The binder covers a mostly helical surface of a bacterial four-helix bundle protein. This surface brings together a stretch near the start of the chain, a helix-loop-helix corner in the middle, and the last helix, mixing nonpolar side chains with several lysines.

Target sequence: MPQSGGGNIKTYRDLVAWQKAISLAEIVYGATRDFPETERFGLVSQMRRAAVSVPANIAEGHGRGRKAEFRRFLGIARGSLFELQTHAELARRLGWLSGDSLNEVRERCHEVDAVLAGLIRAVDKWTA

The starting design is a 75-residue minibinder that meets the target mainly through its third and fourth helices.

Starting sequence: MLKEFVEFLFDDFRRGKKSARSVIDLLFILRGFSPKDLTPEQRERARQLLDLFVWAAENGELDEFKEWVIREYFQ

Folding the sequences together gives this model.
């Protein structure tokens, strides 16, 4: 049973990294809403899967209980972030994503990437 | 010594008297920084330490994190 130790660490939801990643996923769902219906199981599905995978892997790493596993899942989350950016670029080139929407997705991806990269570096310093 | 103040802050967190964010803010104050006047780089480090704090507390590693903080920043 979890014990209340003060501070009320509630779950991965308290991680800044997770909070920013879930906000990015919300933006991606909005950005893909008006894609062609023929892409519902194509690029829409792929972009949304990648976007959801980012916060999901942060949460998974949080629950693993070992610093090395936390670091590993942060790396997997980062990989999904790069995949998402590739999909967003493709969607823009195919005319399904406006330049403004691509810029918003890209900027939020850069923000989340900076947070993940910094956190990975911090874990590496702690384990060294 | 600042080491004893750091240990007190972590104990306060355990007793529920301070949040993780409050402890991180106070650690920066002990290092001579104002939490409201942090540079972007310092703000990023505070965020990283907060996430590590949260992870450590949830996973039974808070004492190890505390000892690391003392070693890195307050020795």
């Amino acid at each position: 049973m979890p014990q209340s130790g003060g501070g009320n660490i509630k779950t991965y939801r308290d991680l800044v990294a997770w909070q920013k990643a879930i906000s990015l996923a919300e933006i991606v769902y909005g950005a893909t809403r008006d894609f062609p219906e023929t892409e519902r199981f194509g690029l829409v599905s792929q972009m949304r899967r990648a976007a959801v995978s980012v916060p999901a892997n942060i949460a998974e790493g949080h629950g693993r209980g070992r610093k090395a596993e936390f670091r590993r899942f942060l790396g997997i989350a980062r990989g999904s972030l790069f995949e998402l950016q590739t999909h967003a670029e493709l969607a823009r080139r195919l005319g399904w994503l406006s330049g403004d929407s691509l810029n918003e997705v890209r900027e939020r991806c850069h923000e989340v990437d900076a947070v993940l990269a910094g956190l990975i570096r911090a874990v590496d310093k702690w384990t060294a | 010594m600042l080491k004893e103040f750091v240990e007190f802050l972590f104990d306060d967190f355990r007793r529920g008297k301070k949040s993780a964010r409050s402890v991180i803010d106070l650690l920066f104050i002990l290092r001579g920084f104002s939490p409201k006047d942090l540079t972007p780089e310092q703000r990023e480090r505070a965020r990283q330490l907060l996430d590590l704090f949260v992870w450590a507390a949830e996973n039974g590693e808070l004492d190890e994190f505390k000892e690391w903080v003392i070693r890195e920043y307050f020795q």

All structures and outcomes here come from comparing computer predictions, and none is measured.

## Trial 1

Problem: Are R14Y, R15N and W55Y together good or bad for predicted binding?

Solution: Bad, so the starting design stays. Binder W55, on helix 3, lies against target H62, G65, R66, K67, F70 and W126, while binder R14 and R15 sit by target G6. The variant cannot be placed reliably, and no single change can be blamed.

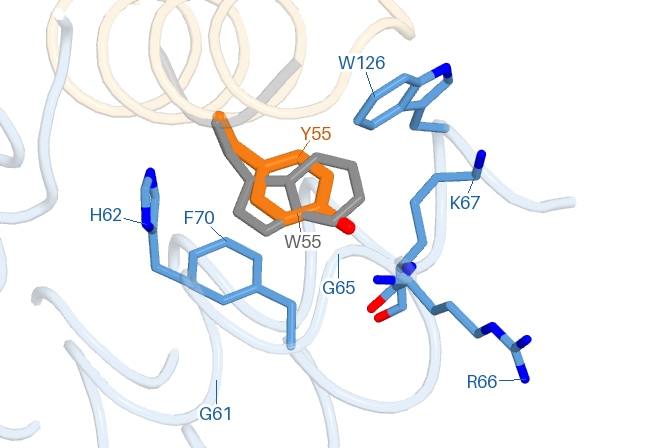
W55Y, with the old side chain gray, the new one orange, and target residues including H62, F70 and W126 blue. Each close-up shows one of several predicted models, with close polar atoms joined by dashes; some don't hold up in repeat predictions, and the text doesn't count them.

## Trial 2

Problem: Is the effect of W68L on computed affinity positive, negative, or null?

Solution: Negative, and the change is dropped. Binder W68, on helix 4, rests against target K125 and W126 and hydrogen-bonds to the K125 backbone. With leucine, the binder's position becomes uncertain, perhaps because leucine offers neither a broad ring nor a side-chain hydrogen-bond donor.

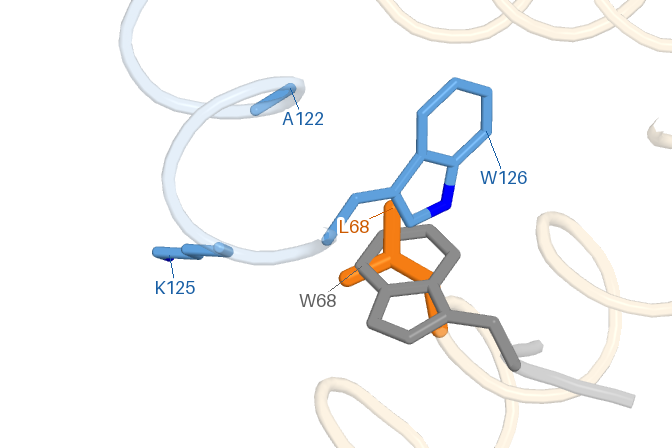
W68L beside target A122, K125 and W126.

## Trial 3

Problem: True or false: with E58S, the binder is predicted to bind less well than the starting design.

Solution: False; it is predicted to bind far better, and becomes the best design so far. On helix 3, binder E58 only leans on target H62, whereas serine hydrogen-bonds to it. A short polar side chain seems to suit this spot, even though binder E61 loses its salt bridge to target K67.

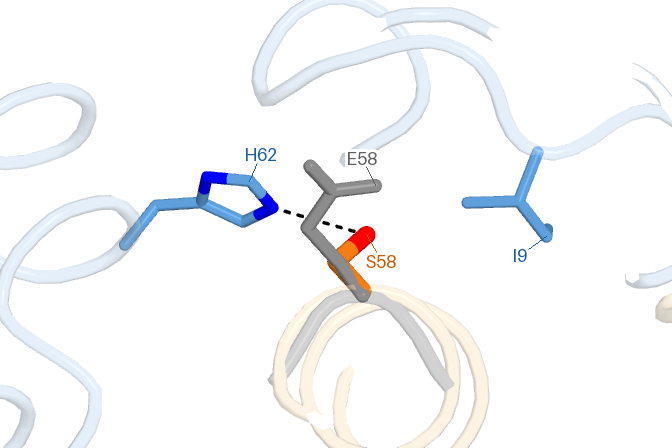
E58S with target I9 and H62.

## Trial 4

Problem: Can the variant with A20Y, D51H and Y73Q be expected to out-bind the best design so far?

Solution: No, it falls short and is set aside. Binder D51, on helix 3, hydrogen-bonds to the backbone of target V16 and A17. Histidine still meets target L15 and L119 but loses those bonds, a plausible cause that this trial does not isolate. The other changes make or break only faint contacts.

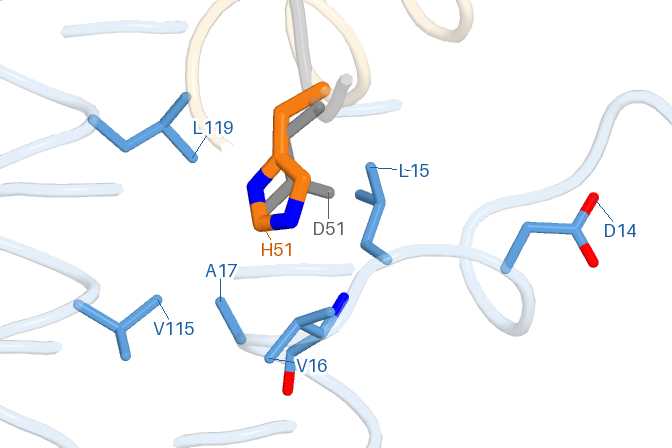
D51H among target L15, V16, A17 and L119.

## Trial 5

Problem: Is it true that F13S would leave predicted binding unaffected?

Solution: No, predicted binding would drop, so F13 stays. This binder residue on helix 1 lies against target G6 and G7, while serine makes no lasting contact. Losing the ring might also loosen the binder's own packing.

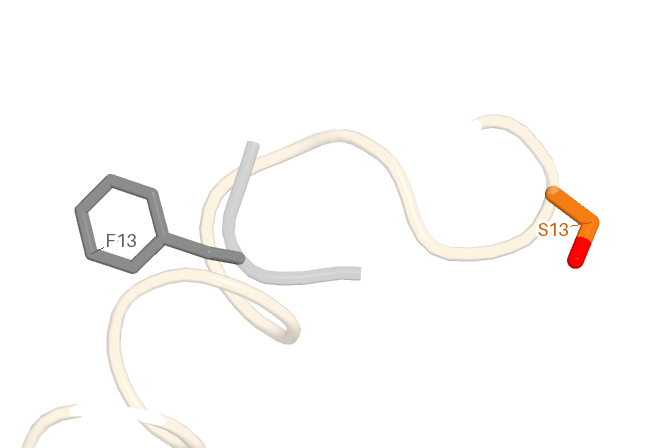
F13S, with the old binder laid onto the new pose and no target residue near enough to draw.

## Trial 6

Problem: Is the combination of L52V, W55Y and N59T a predicted upgrade over the best design so far?

Solution: No, it is a large downgrade and is discarded. All three changes fall on helix 3, where L52 nestles among target L119, A122, V123 and W126, W55 covers the neighbouring corner, and N59 bonds to the backbone of target H62. No dependable complex emerges, so their separate effects are unknown.

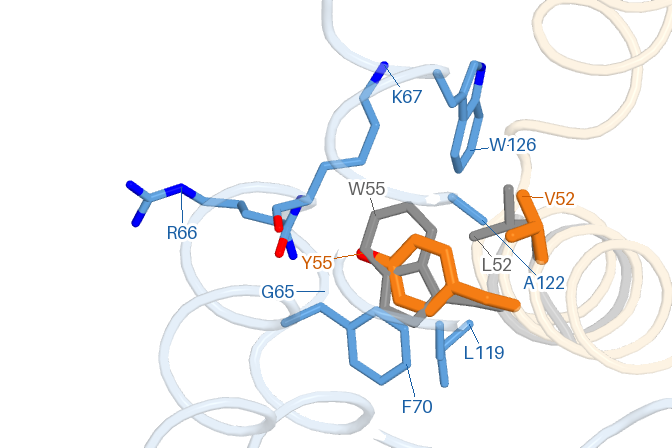
W55Y and L52V near target K67, F70, L119 and W126.

## Trial 7

Problem: Good or bad for modelled binding: Q48H, L52Q and W55L?

Solution: Very bad, and none is kept. Binder Q48 originally rests on target G118, but the variant's placement is too uncertain to show new contacts. Making binder position 52 polar while removing the ring at 55 probably spoils the fit to a nonpolar patch.

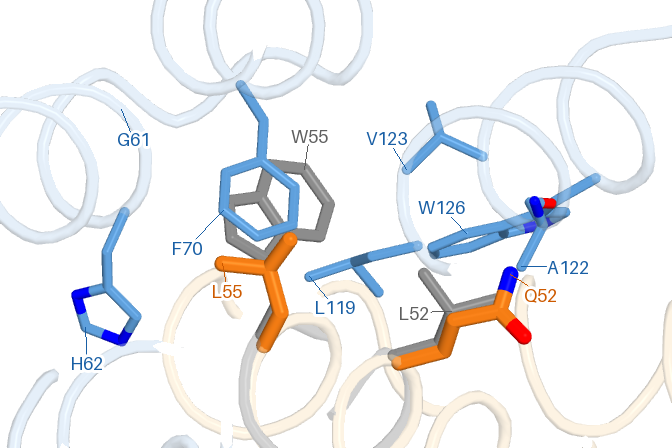
W55L and L52Q, laid onto the earlier design's pose, with target H62, F70, L119 and W126.

## Trial 8

Problem: Do G16Y, A56F and E64I have a positive, negative, or null effect on predicted affinity?

Solution: Strongly negative, so they are dropped. Binder A56 sits against target W126, binder E64 grazes it, and binder G16 lies in a loop without stable target contact. Phenylalanine may crowd W126, but without a reliable arrangement for the variant, that remains a guess.

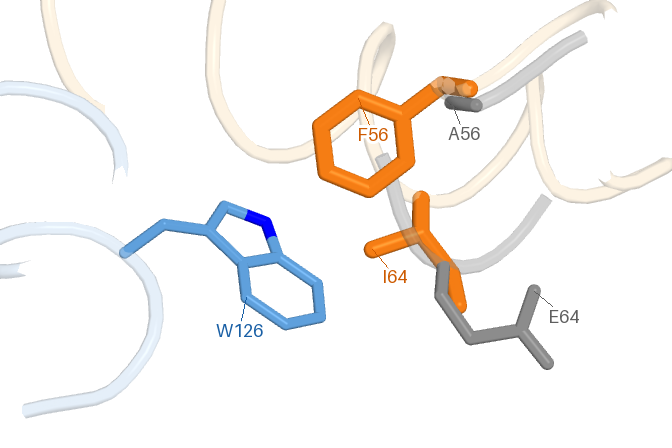
E64I and A56F around target W126.

## Trial 9

Problem: True or false: with G16N, V54K and Y73W, the binder is expected to bind less well than the best design so far.

Solution: True, expected binding is far weaker, and the set is rejected. Binder V54, on helix 3, touches target D14 and L15. Lysine gains a hydrogen bond to the D14 backbone but leaves L15, suggesting that nonpolar contact matters more here. The other changes alter only slight contacts, though they may contribute.

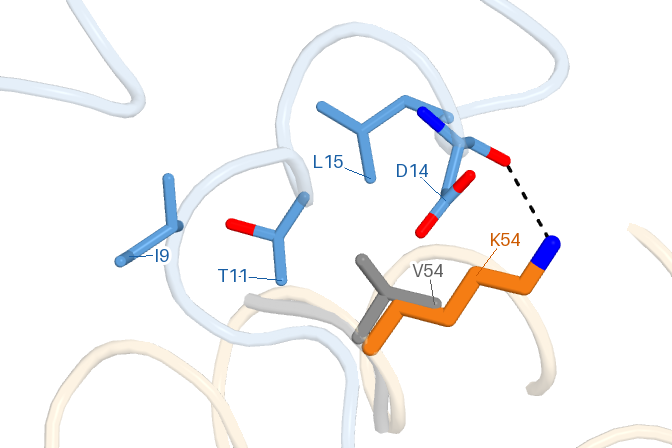
V54K beside target T11, D14 and L15.

## Trial 10

Problem: Would D51W leave computed binding unaffected?

Solution: No, computed binding would fall sharply, so D51 stays. The binder's aspartate suits the backbone of target V16 and A17, probably accepting hydrogen bonds from their NH groups. Bulky tryptophan cannot do the same, and the variant finds no convincing position on the target.

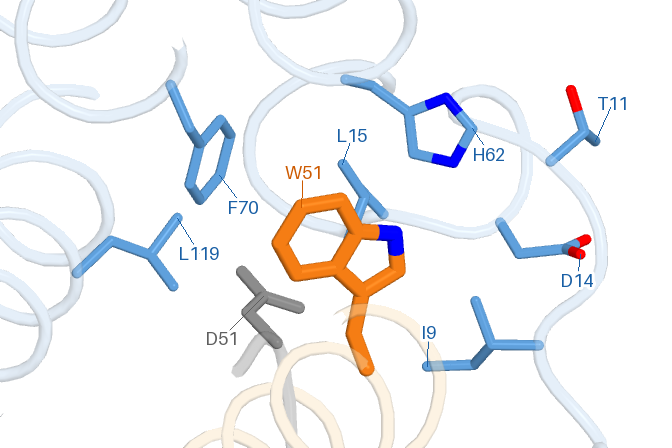
D51W with target D14, L15, H62 and L119.

## Trial 11

Problem: Is R47Y an upgrade over the best design so far for predicted binding?

Solution: Yes, it is an upgrade and is carried forward. On helix 3, binder R47 touches target V16; tyrosine keeps that contact and adds target K20. The ring probably helps by offering the lysine a flat surface with no positive charge to repel it.

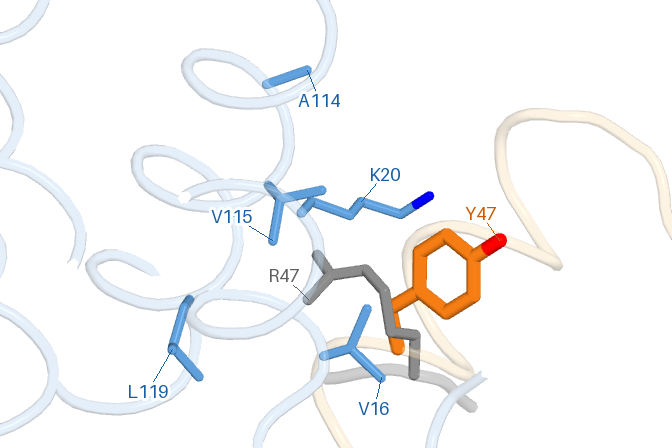
R47Y near target V16, K20 and V115.

## Trial 12

Problem: Good or bad for predicted binding: N59E?

Solution: Very bad, and it is not kept. Binder position 59 still touches target G65 but loses its hydrogen bond to the backbone of target H62. A likely reason is that asparagine can donate a hydrogen bond to a backbone carbonyl, while charged glutamate cannot. Binder Q48 also loses contact with target A122.

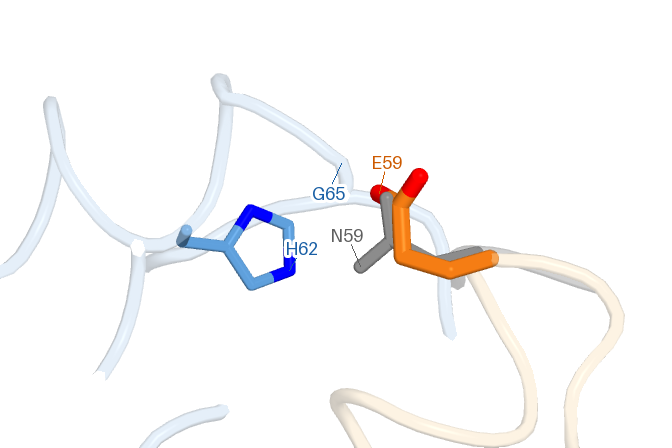
N59E beside target H62 and G65.

## Trial 13

Problem: Is the joint effect of R21A, S58E and W68V on modelled affinity positive, negative, or null?

Solution: Strongly negative, so all are discarded. The changes remove the serine that bonds to target H62 and the ring that covers target K125 and W126; binder R21 has no regular target partner. The new complex is uncertain, but the outcome agrees with trials 2 and 3.

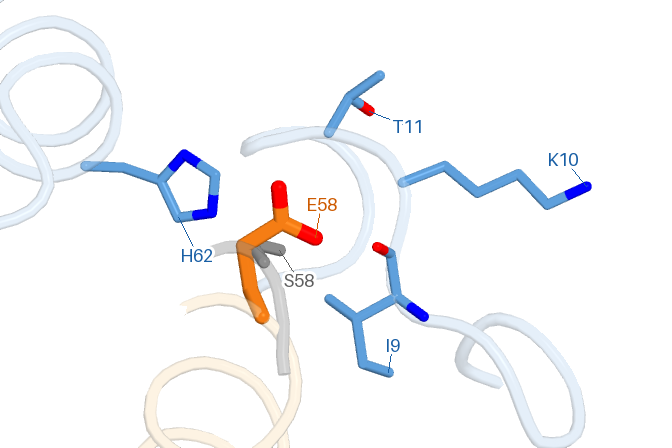
S58E with target I9, K10, T11 and H62.

## Trial 14

Problem: True or false: with A20P, Q48A and N59H, predicted binding falls below that of the best design so far.

Solution: False; predicted binding improves, and all three are kept. Binder H59, a possible donor like asparagine, preserves the bond to the backbone of target H62. Binder A48 only brushes target G118, L119 and A122, and P20 makes no stable contact. Elsewhere, binder E44 gains contact with target A114, and binder R45 no longer sits close to the like-charged target K125. The credit cannot be divided.

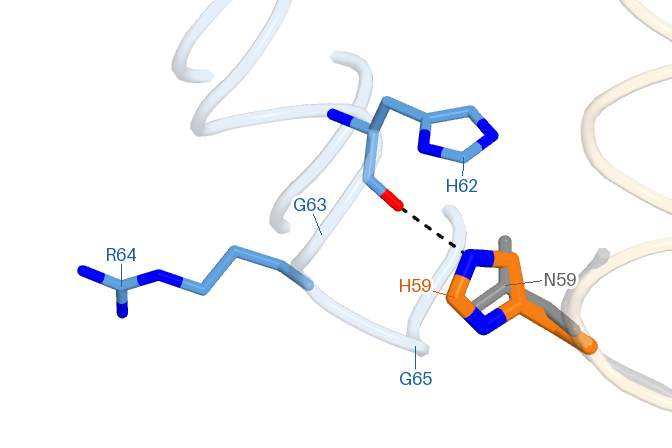
N59H beside target H62, G63, R64 and G65.

## Trial 15

Problem: Can the variant with L50F, V54L and E64D out-bind the best design so far in the prediction?

Solution: No, it roughly ties and is not adopted. Binder F50 meets target V16 more fully, L54 keeps valine's partners, and D64 gains a salt bridge to target K67 and a hydrogen bond to target W126. However, binder S58 loses its bond to target H62, which may offset these gains.

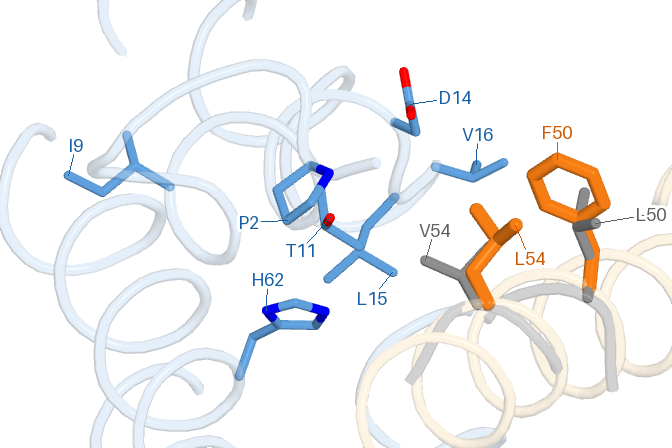
V54L and L50F near target D14, L15, V16 and H62.

## Trial 16

Problem: Is it true that F13W, P20E and A57L would leave modelled binding unaffected?

Solution: No, modelled binding would drop, and they are left out. Binder E20, on helix 2, forms a salt bridge with target K10, which binder L57 also touches. Neither ring at binder position 13 holds a target contact here. These contacts do not explain the decline.

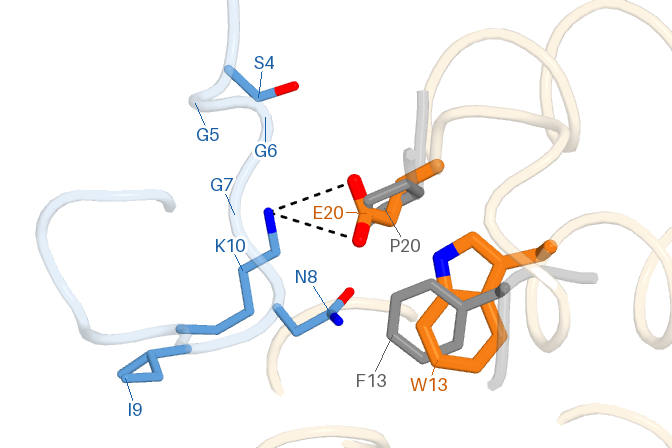
P20E and F13W along the target stretch from S4 to K10.

## Trial 17

Problem: Are E44L, V54I and W55F together an upgrade for predicted binding?

Solution: Yes, and they give the best design so far. On helix 3, position 44 trades a salt bridge with target R121 for nonpolar contact spanning target A114 and V115. Binder I54 and F55 keep their predecessors' partners, so position 55 does not require tryptophan. Binder H59 also settles against target H62, and binder E64 engages target K67 and W126. Better overall packing may explain the shared gain.

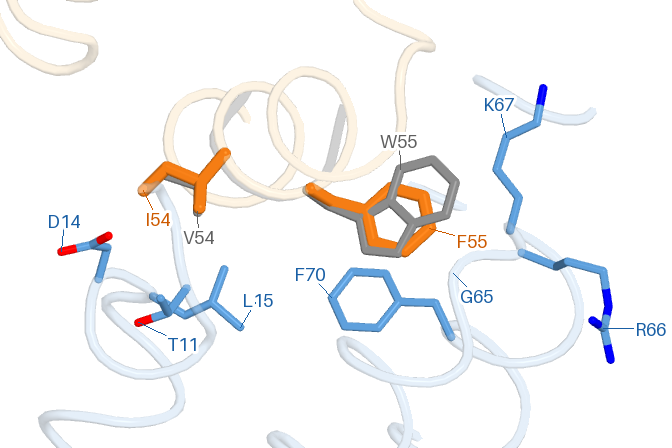
W55F and V54I with target D14, L15, K67 and F70.

## Trial 18

Problem: Good or bad for computed binding: F13Y?

Solution: Neither good nor bad, so F13 remains. The binder's tyrosine reaches target K10, where phenylalanine has no lasting contact, but binder E64 loses its hold on target K67 and W126. The gain and losses may cancel.

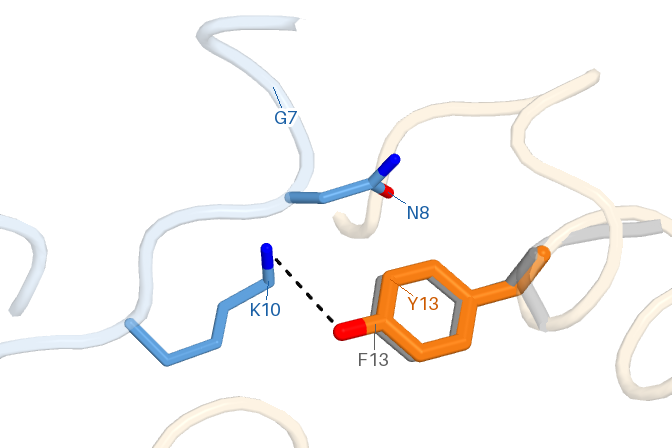
F13Y near target G7, N8 and K10.

## What this target wants

The overall best design comes from trial 17 and is predicted to bind far better than the start, with a confidently modelled interface. It carries A20P, E44L, R47Y, Q48A, V54I, W55F, E58S and N59H.

Final sequence: MLKEFVEFLFDDFRRGKKSPRSVIDLLFILRGFSPKDLTPEQRLRAYALLDLFIFAASHGELDEFKEWVIREYFQ

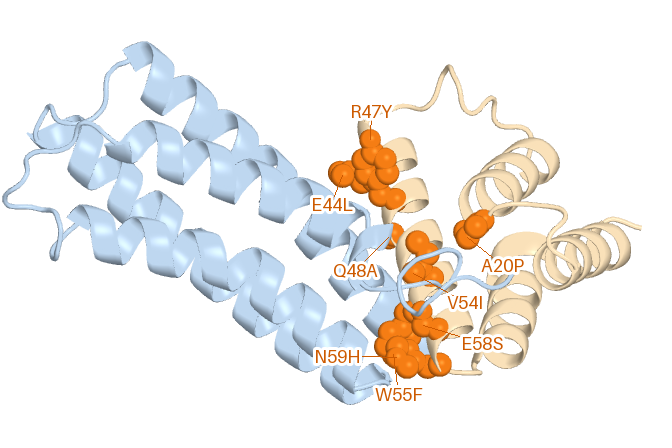
The final complex, with the target pale blue, the binder pale orange, and side chains that differ from the start as orange spheres.

The predictions favor a largely nonpolar face on binder helix 3. L52 meets the patch around target L119 and V123, and phenylalanine or tryptophan at 55 spans target H62, F70 and W126. An aliphatic residue at 54 covers target L15, while tyrosine at 47 reaches target V16 and K20. Leucine at 44 and alanine at 48 also fit, though each arrives with other changes.

The same helix does best with three polar anchors: aspartate at 51 for the backbone of target V16 and A17, serine at 58 for target H62, and a donor such as asparagine or histidine at 59 for the H62 backbone. On helix 4, binder F65 and W68 lie against target W126, while binder E61, E64 and E72 pair with target K67 or K125.

Taken singly, tryptophan at binder position 51, glutamate at 58 or 59, leucine at 68 and serine at 13 are all disfavored. Combined changes also cast doubt on valine or glutamine at 52, lysine at 54, tyrosine or leucine at 55, and bulk at 56. Overall, the predictions favor preserving the central packing and hydrogen bonds over simply adding contacts at the edge.